Target, a transcription elongation factor from Actinomycetes: MDASTDWTEDRKQRIRAALRDRAEQDLQASRQAAAAQASAARLDEDASYDADALSQSDEAGELSGLQDDAVARQERLLAQIDELDLSVREAAGPGAVVAFGGDHYLVGVVAGELDVDGVRIEGIAADSPVAAAIAGKRAGETFTVNGVEQRLDLVV

Starting minibinder, 64 residues: MRRRRRRLRREVREKLERILELFYGVDVEDMSDEELIESAEENMPGISIERAISIYDRMFPPSQ

Modelled complex:
Amino acid sequence: MDASTDWTEDRKQRIRAALRDRAEQDLQASRQAAAAQASAARLDEDASYDADALSQSDEAGELSGLQDDAVARQERLLAQIDELDLSVREAAGPGAVVAFGGDHYLVGVVAGELDVDGVRIEGIAADSPVAAAIAGKRAGETFTVNGVEQRLDLVV
Amino acid sequence: MRRRRRRLRREVREKLERILELFYGVDVEDMSDEELIESAEENMPGISIERAISIYDRMFPPSQ
Repeated sequence: MDASTDWTEDRKQRIRAALRDRAEQDLQASRQAAAAQASAARLDEDASYDADALSQSDEAGELSGLQDDAVARQERLLAQIDELDLSVREAAGPGAVVAFGGDHYLVGVVAGELDVDGVRIEGIAADSPVAAAIAGKRAGETFTVNGVEQRLDLVV
Repeated sequence: MRRRRRRLRREVREKLERILELFYGVDVEDMSDEELIESAEENMPGISIERAISIYDRMFPPSQ
């Protein structure tokens, strides 16, 4: 079967695998950075406790909070990827692959450029103006972005 | 000598701002060139600014 241009459930599942692989690597890196920062905070606390009265909980919490925020953002991204409805569909929305302007886009999750079966796929953030302009539209319909009318060549 | 900050030609900056706003919802108001480049690296990891501009030019070809 010639499926090089066909969008199937299998191809859409490969998108999830590619997103997951990248997001899990980034999450692991964020967790390693947070663990290193927490160890540094513990050593500093042990070495200088009498200087700590004014700011100890705030300063240590502030540094640890920045790393914990990065981990939390990555955990939310991974959850979004897992919850994304990648079923083949006719209307643009989160989980759809759309084509316009000669390029392919995945709506709803942004994790960099993907290459799936030789097709380059860029992200469109779920709360972006482009996502709003195409929401609910089908292949062959038009939308306006940046003052220019575009045609959706594909919605899957 | 201070750490060199990355700079953008005006046309390149304008196109990058539009991509970040339209596709990624970034609030680009008051960003320096360096901040804009950093935002692009965050939202488009692995994609050069030149490639992003190429995508822009295909969508919004210059008028005659």

The site on the target includes a hydrophobic patch (Phe100, Tyr105, Ile124, Val130) and a stretch holding Val145, Asn146 and Val148. Around them lie the target's acidic Asp103, Glu113, Glu122 and Asp127. All structures and outcomes here are computed, not measured.

Each mutant is built from and compared with the current lead, initially the starting design. Residues belong to the binder unless marked as the target's.

## Mutant 1

Problem: Indicate whether E21K+R58P+F60L raises, lowers, or preserves predicted binding.

Solution: It lowers it sharply. No reliable bound arrangement emerges, so new contacts are unknown. Proline removes Arg58's salt bridge to target Asp103 and may distort helix 3, but the other substitutions could share the blame.

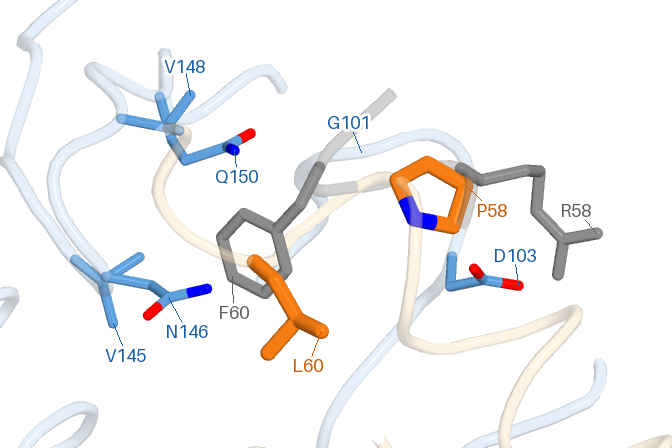
R58P+F60L, overlaid on the earlier pose near target Asp103 and Val145, with old side chains gray, new ones orange and target residues blue. Throughout, dashed lines are the polar contacts of just the one model drawn; a bond that most other predictions lack is treated as absent in the text.

## Mutant 2

Problem: Is E21N+G25N+M59I predicted to bind worse?

Solution: No, better, and it becomes the current lead. Where Gly25 only grazes the target, Asn25 hydrogen-bonds from its loop to the side chain and backbone of target Asp127. In helix 3, Ile59 keeps methionine's contacts and adds packing against target Gln150, while position 21 stays peripheral. Either gain could be responsible.

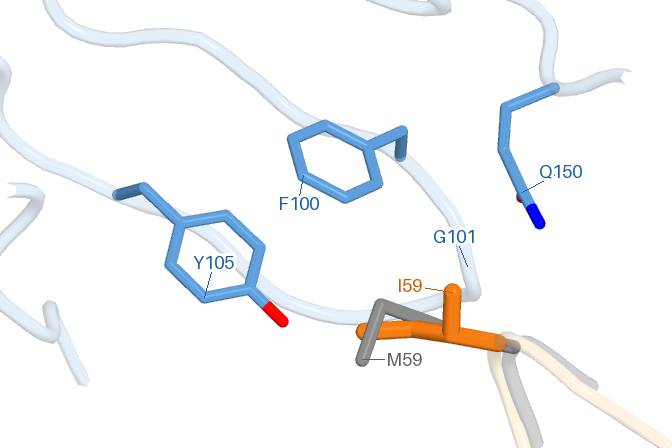
M59I beside target Phe100 and Gln150.

## Mutant 3

Problem: Would F60S be a stronger or weaker candidate for binding?

Solution: Neither; it is predicted to be about equivalent, and the lead stands. Phe60, in the last loop, rests against target Val145, Asn146 and Val148. Serine instead hydrogen-bonds to that asparagine while Pro61 reaches target Val148, which may compensate.

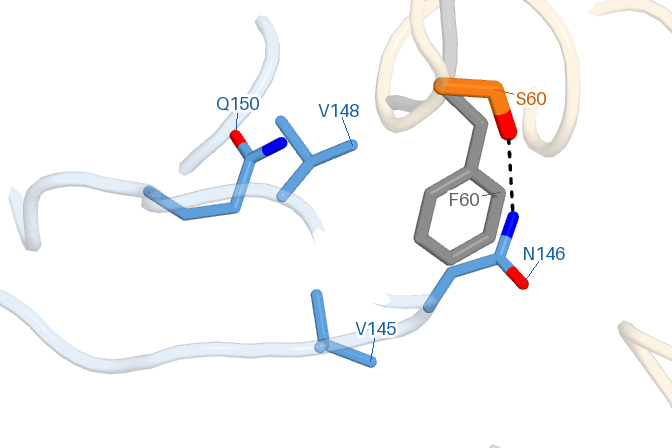
F60S near target Val145, Asn146 and Val148.

## Mutant 4

Problem: Say whether Y24F+N25G compromises binding.

Solution: No, predicted binding is intact, and the lead is unchanged. Phe24 still meets target Val110 but lacks the hydroxyl that bonds to target Gly123's backbone. Gly25 forfeits the bonds to target Asp127. The contacts do not clearly explain why these losses are tolerated.

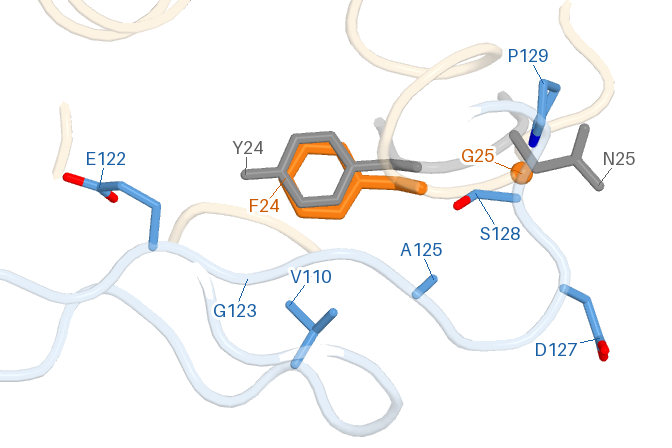
Y24F+N25G near target Val110, Gly123 and Asp127.

## Mutant 5

Problem: Indicate whether F60Y raises, lowers, or preserves predicted binding.

Solution: It lowers it, so Phe60 stays. Tyrosine trades packing against target Val145 for a hydrogen bond to its backbone. Lost packing alone is no explanation, since serine loses more harmlessly; perhaps the tyrosine hydroxyl is awkward to accommodate.

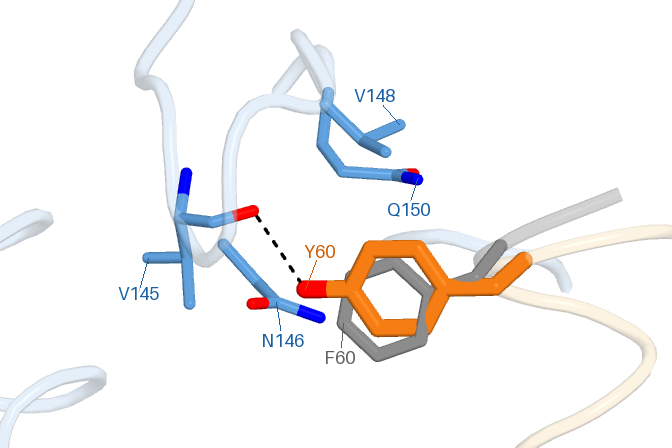
F60Y beside target Val145, Asn146 and Val148.

## Mutant 6

Problem: Is F60W expected to bind worse?

Solution: No, about equally, and it is not adopted. Tryptophan also bonds to target Val145's backbone but retains all of phenylalanine's packing partners, which may be why it fares better than tyrosine.

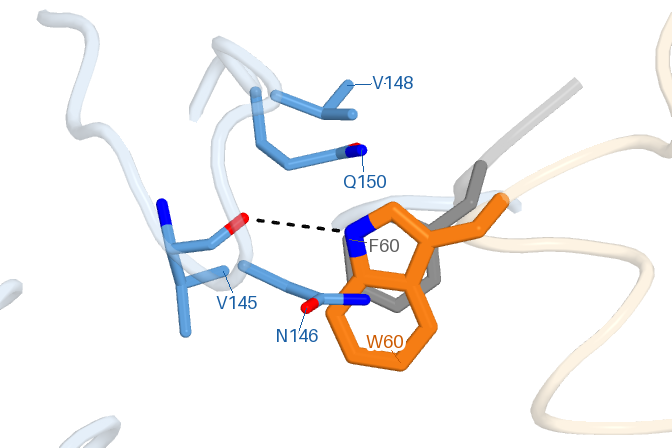
F60W beside target Val145, Asn146 and Val148.

## Mutant 7

Problem: Would F23R+P45L+I59L be a stronger or weaker candidate?

Solution: Far weaker, by prediction, and it is discarded. Phe23, in helix 1, nestles into the target's hydrophobic patch. Arginine keeps the backbone bond to target Ala125 but abandons the patch and pairs with target Glu122. Leu45 loses proline's packing against target Gly112, and Leu59 loses isoleucine's against target Gln150. The vacated patch is the likeliest cause, though it is not tested separately.

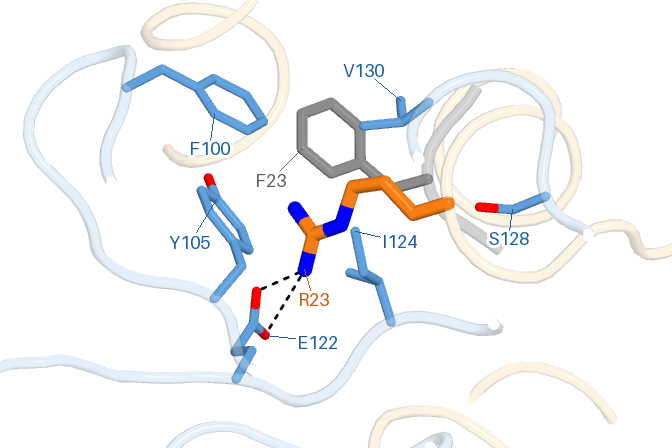
F23R among target Phe100, Tyr105, Glu122, Ile124 and Val130.

## Mutant 8

Problem: Say whether P45K compromises binding.

Solution: It doesn't; it strengthens predicted binding and joins the current lead. Pro45 touches target Gly112, whereas lysine lies along target Val110 and Ala111. Its long, flexible chain may fit this loop better, and its charge may suit the acidic surroundings.

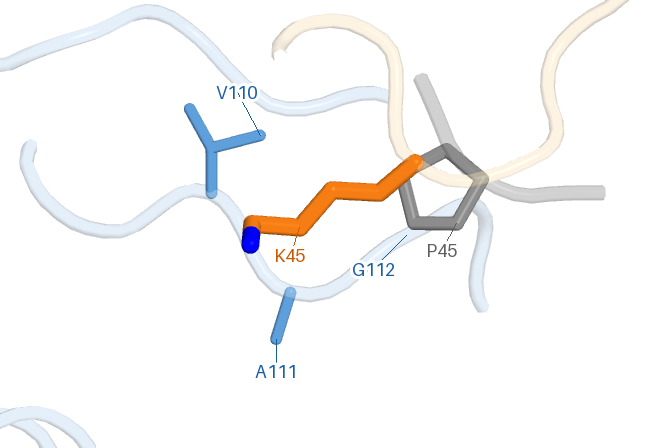
P45K beside target Val110, Ala111 and Gly112.

## Mutant 9

Problem: Indicate whether L22R+N25G+F60V raises, lowers, or preserves predicted binding.

Solution: It lowers it greatly and is dropped. The mutant cannot be placed on the target with confidence. Leu22 sits against target Pro129, Val145 and Asn146, a largely nonpolar setting that probably disfavors arginine, although the other two substitutions also alter contacting side chains.

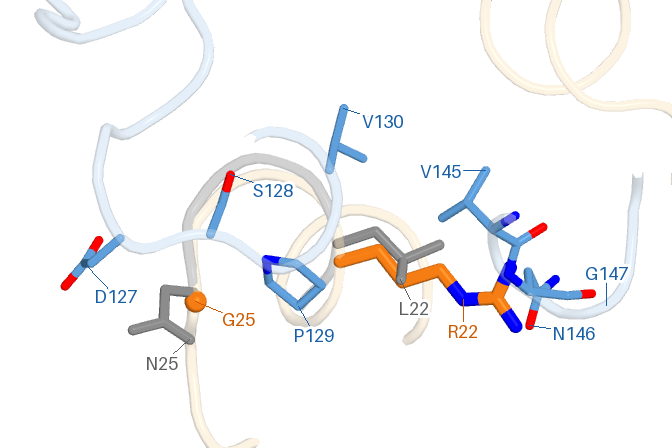
L22R+N25G, overlaid on the earlier pose near target Asp127, Pro129 and Val145.

## Mutant 10

Problem: Is R18T+I47A predicted to bind worse?

Solution: No, better, and both substitutions enter the current lead. Thr18 gives up arginine's hydrogen bond to target Asn146, and Ala47 gives up isoleucine's contact with target Glu113 and Glu122. Meanwhile, Tyr24 bonds to target Gly123, Arg51 settles against target Glu113, and Arg58 against target Asp103. Removing a bulky hydrophobe from beside two acids may let neighbors fit better, but neither substitution is isolated.

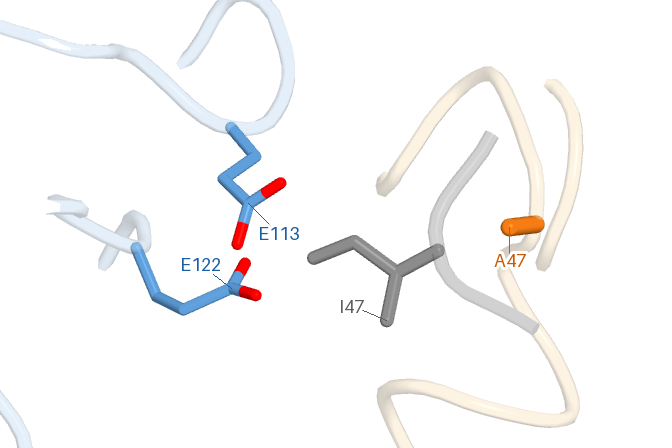
I47A near target Glu113 and Glu122.

## Mutant 11

Problem: Would E42M be a stronger or weaker candidate?

Solution: Neither; it seems equivalent in the model, so Glu42 stays. Methionine in helix 2 leans on target Arg73, which glutamate only brushes. The added packing may merely offset a lost charge attraction.

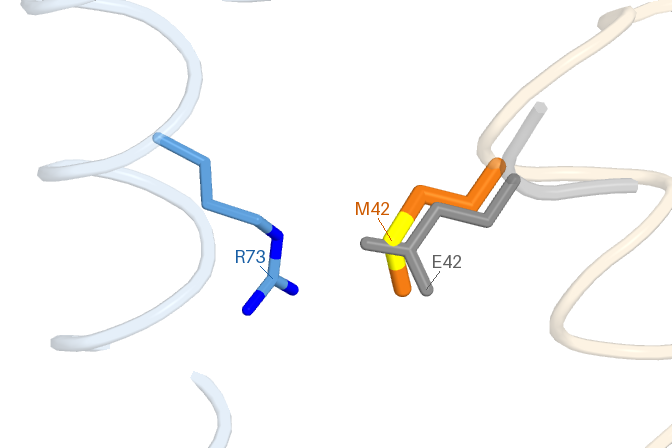
E42M beside target Arg73.

## Mutant 12

Problem: Say whether N25V+R51V compromises binding.

Solution: Yes, predicted binding is severely compromised, and the lead stands. Val25 still touches target Asp127 but loses the hydrogen bond to its backbone. Val51, in helix 3, loses arginine's salt bridge to target Glu122 and its packing against target Glu113. Both polar losses plausibly matter.

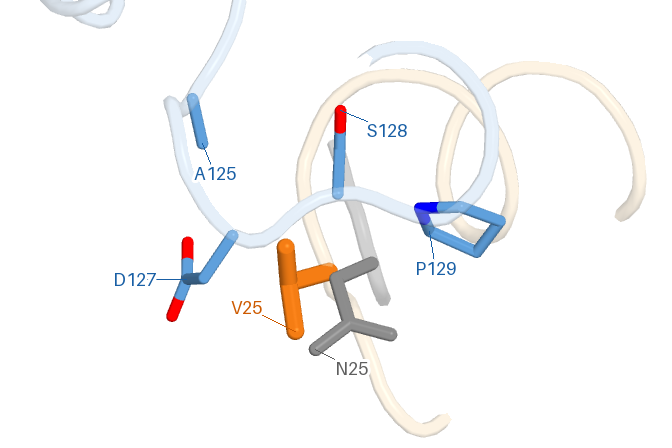
N25V near target Asp127, Ser128 and Pro129.

## Mutant 13

Problem: Indicate whether R7S+R10P+N21E raises, lowers, or preserves predicted binding.

Solution: It preserves it, without displacing the lead. Positions 7 and 10 make no lasting contact, and either residue at 21 only skims target Pro129, so the interface probably changes little.

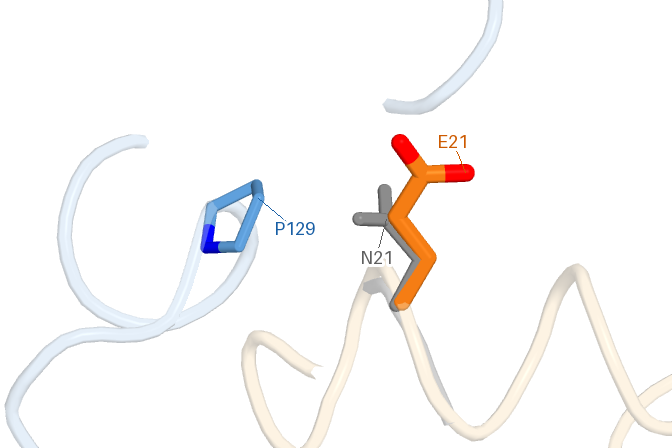
N21E beside target Pro129.

## Mutant 14

Problem: Is R10P+S32T expected to bind worse?

Solution: No, about equally, and neither substitution is kept. Both positions lie off the interface before and after. Proline often disrupts helices, but seems tolerated this early in helix 1.

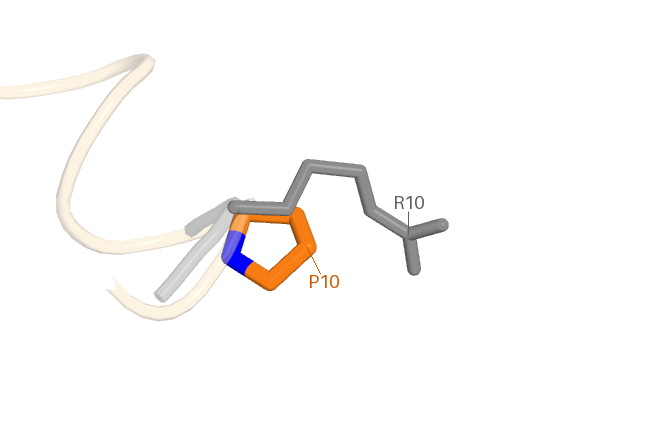
R10P, with no target residue close enough to draw.

## Mutant 15

Problem: Would R51V be a stronger or weaker candidate?

Solution: Weaker, by prediction, so Arg51 stays. Short, neutral valine scarcely reaches target Glu113 and Glu122, and the salt bridge disappears. The drop is smaller than in mutant 12, suggesting that N25V adds harm there.

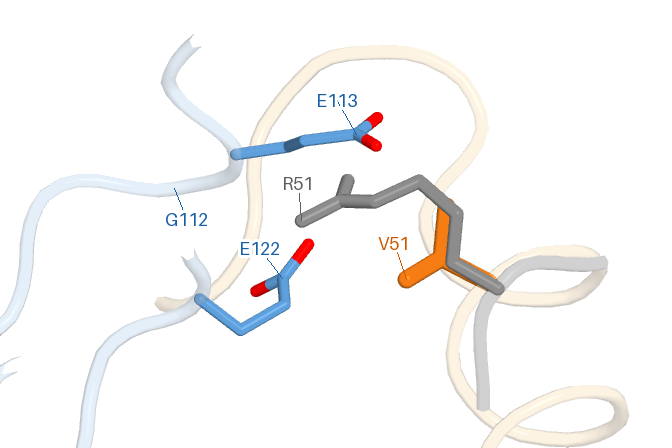
R51V near target Glu113 and Glu122.

## Mutant 16

Problem: Say whether N21E+N25G+M44F compromises binding.

Solution: Yes, predicted binding falls steeply, and the mutant is rejected. Gly25 loses the bond to target Asp127, while Phe44 presses against target Glu122, which methionine hardly reaches. N21E and N25G are each tolerated in other combinations, so suspicion falls on the bulky ring beside an acid, though a combined effect remains possible.

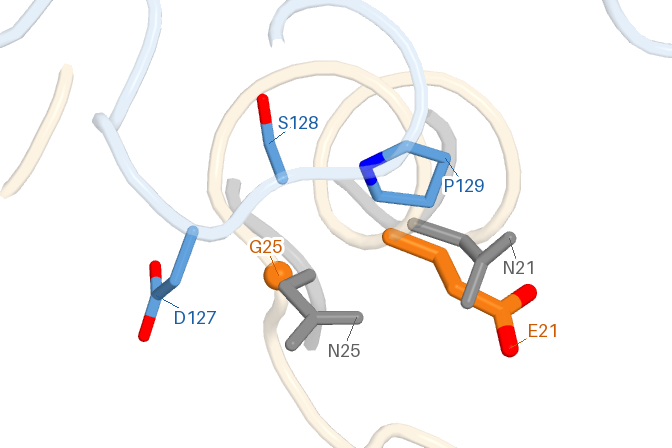
N25G+N21E near target Asp127, Ser128 and Pro129.

## The resulting design

The best design is mutant 10, which carries R18T+E21N+G25N+P45K+I47A+M59I. It has a confidently modelled interface and is predicted to bind far better than the start.

Final sequence: MRRRRRRLRREVREKLETILNLFYNVDVEDMSDEELIESAEENMKGASIERAISIYDRIFPPSQ

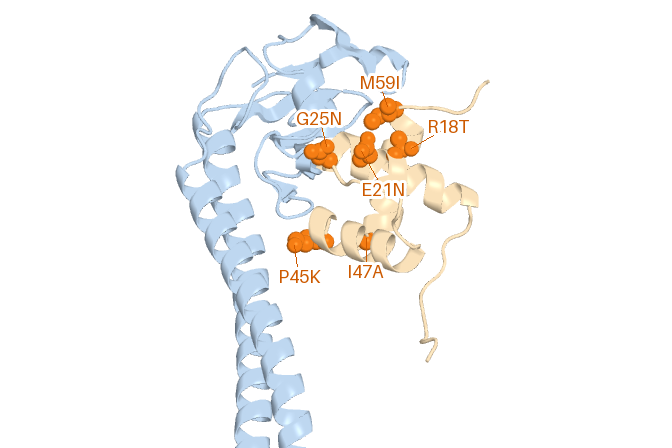
The final complex, with the target pale blue, the binder pale orange and side chains that differ from the start as orange spheres.

The predictions favor a hydrophobic center: Phe23 on the target's nonpolar patch and Leu22 beside it, their backbones bonded to target Ala125 and Val130, respectively. Ile59 extends this packing to target Phe100 and Gln150. Around the center, they favor a hydrogen-bonding asparagine at 25 and long, positive side chains facing acids: Lys45, Arg51 and Arg58 end up paired with target Asp26, Glu122 and Asp103. Single substitutions support Lys45 and Arg51; the other preferences rest on combinations.

Small residues suffice at 18 and 47, and position 60 accepts phenylalanine, tryptophan or serine. The predictions disfavor tyrosine at 60 and valine at 51 and, less certainly, arginine at 22 or 23, valine at 25, phenylalanine at 44 and proline at 58.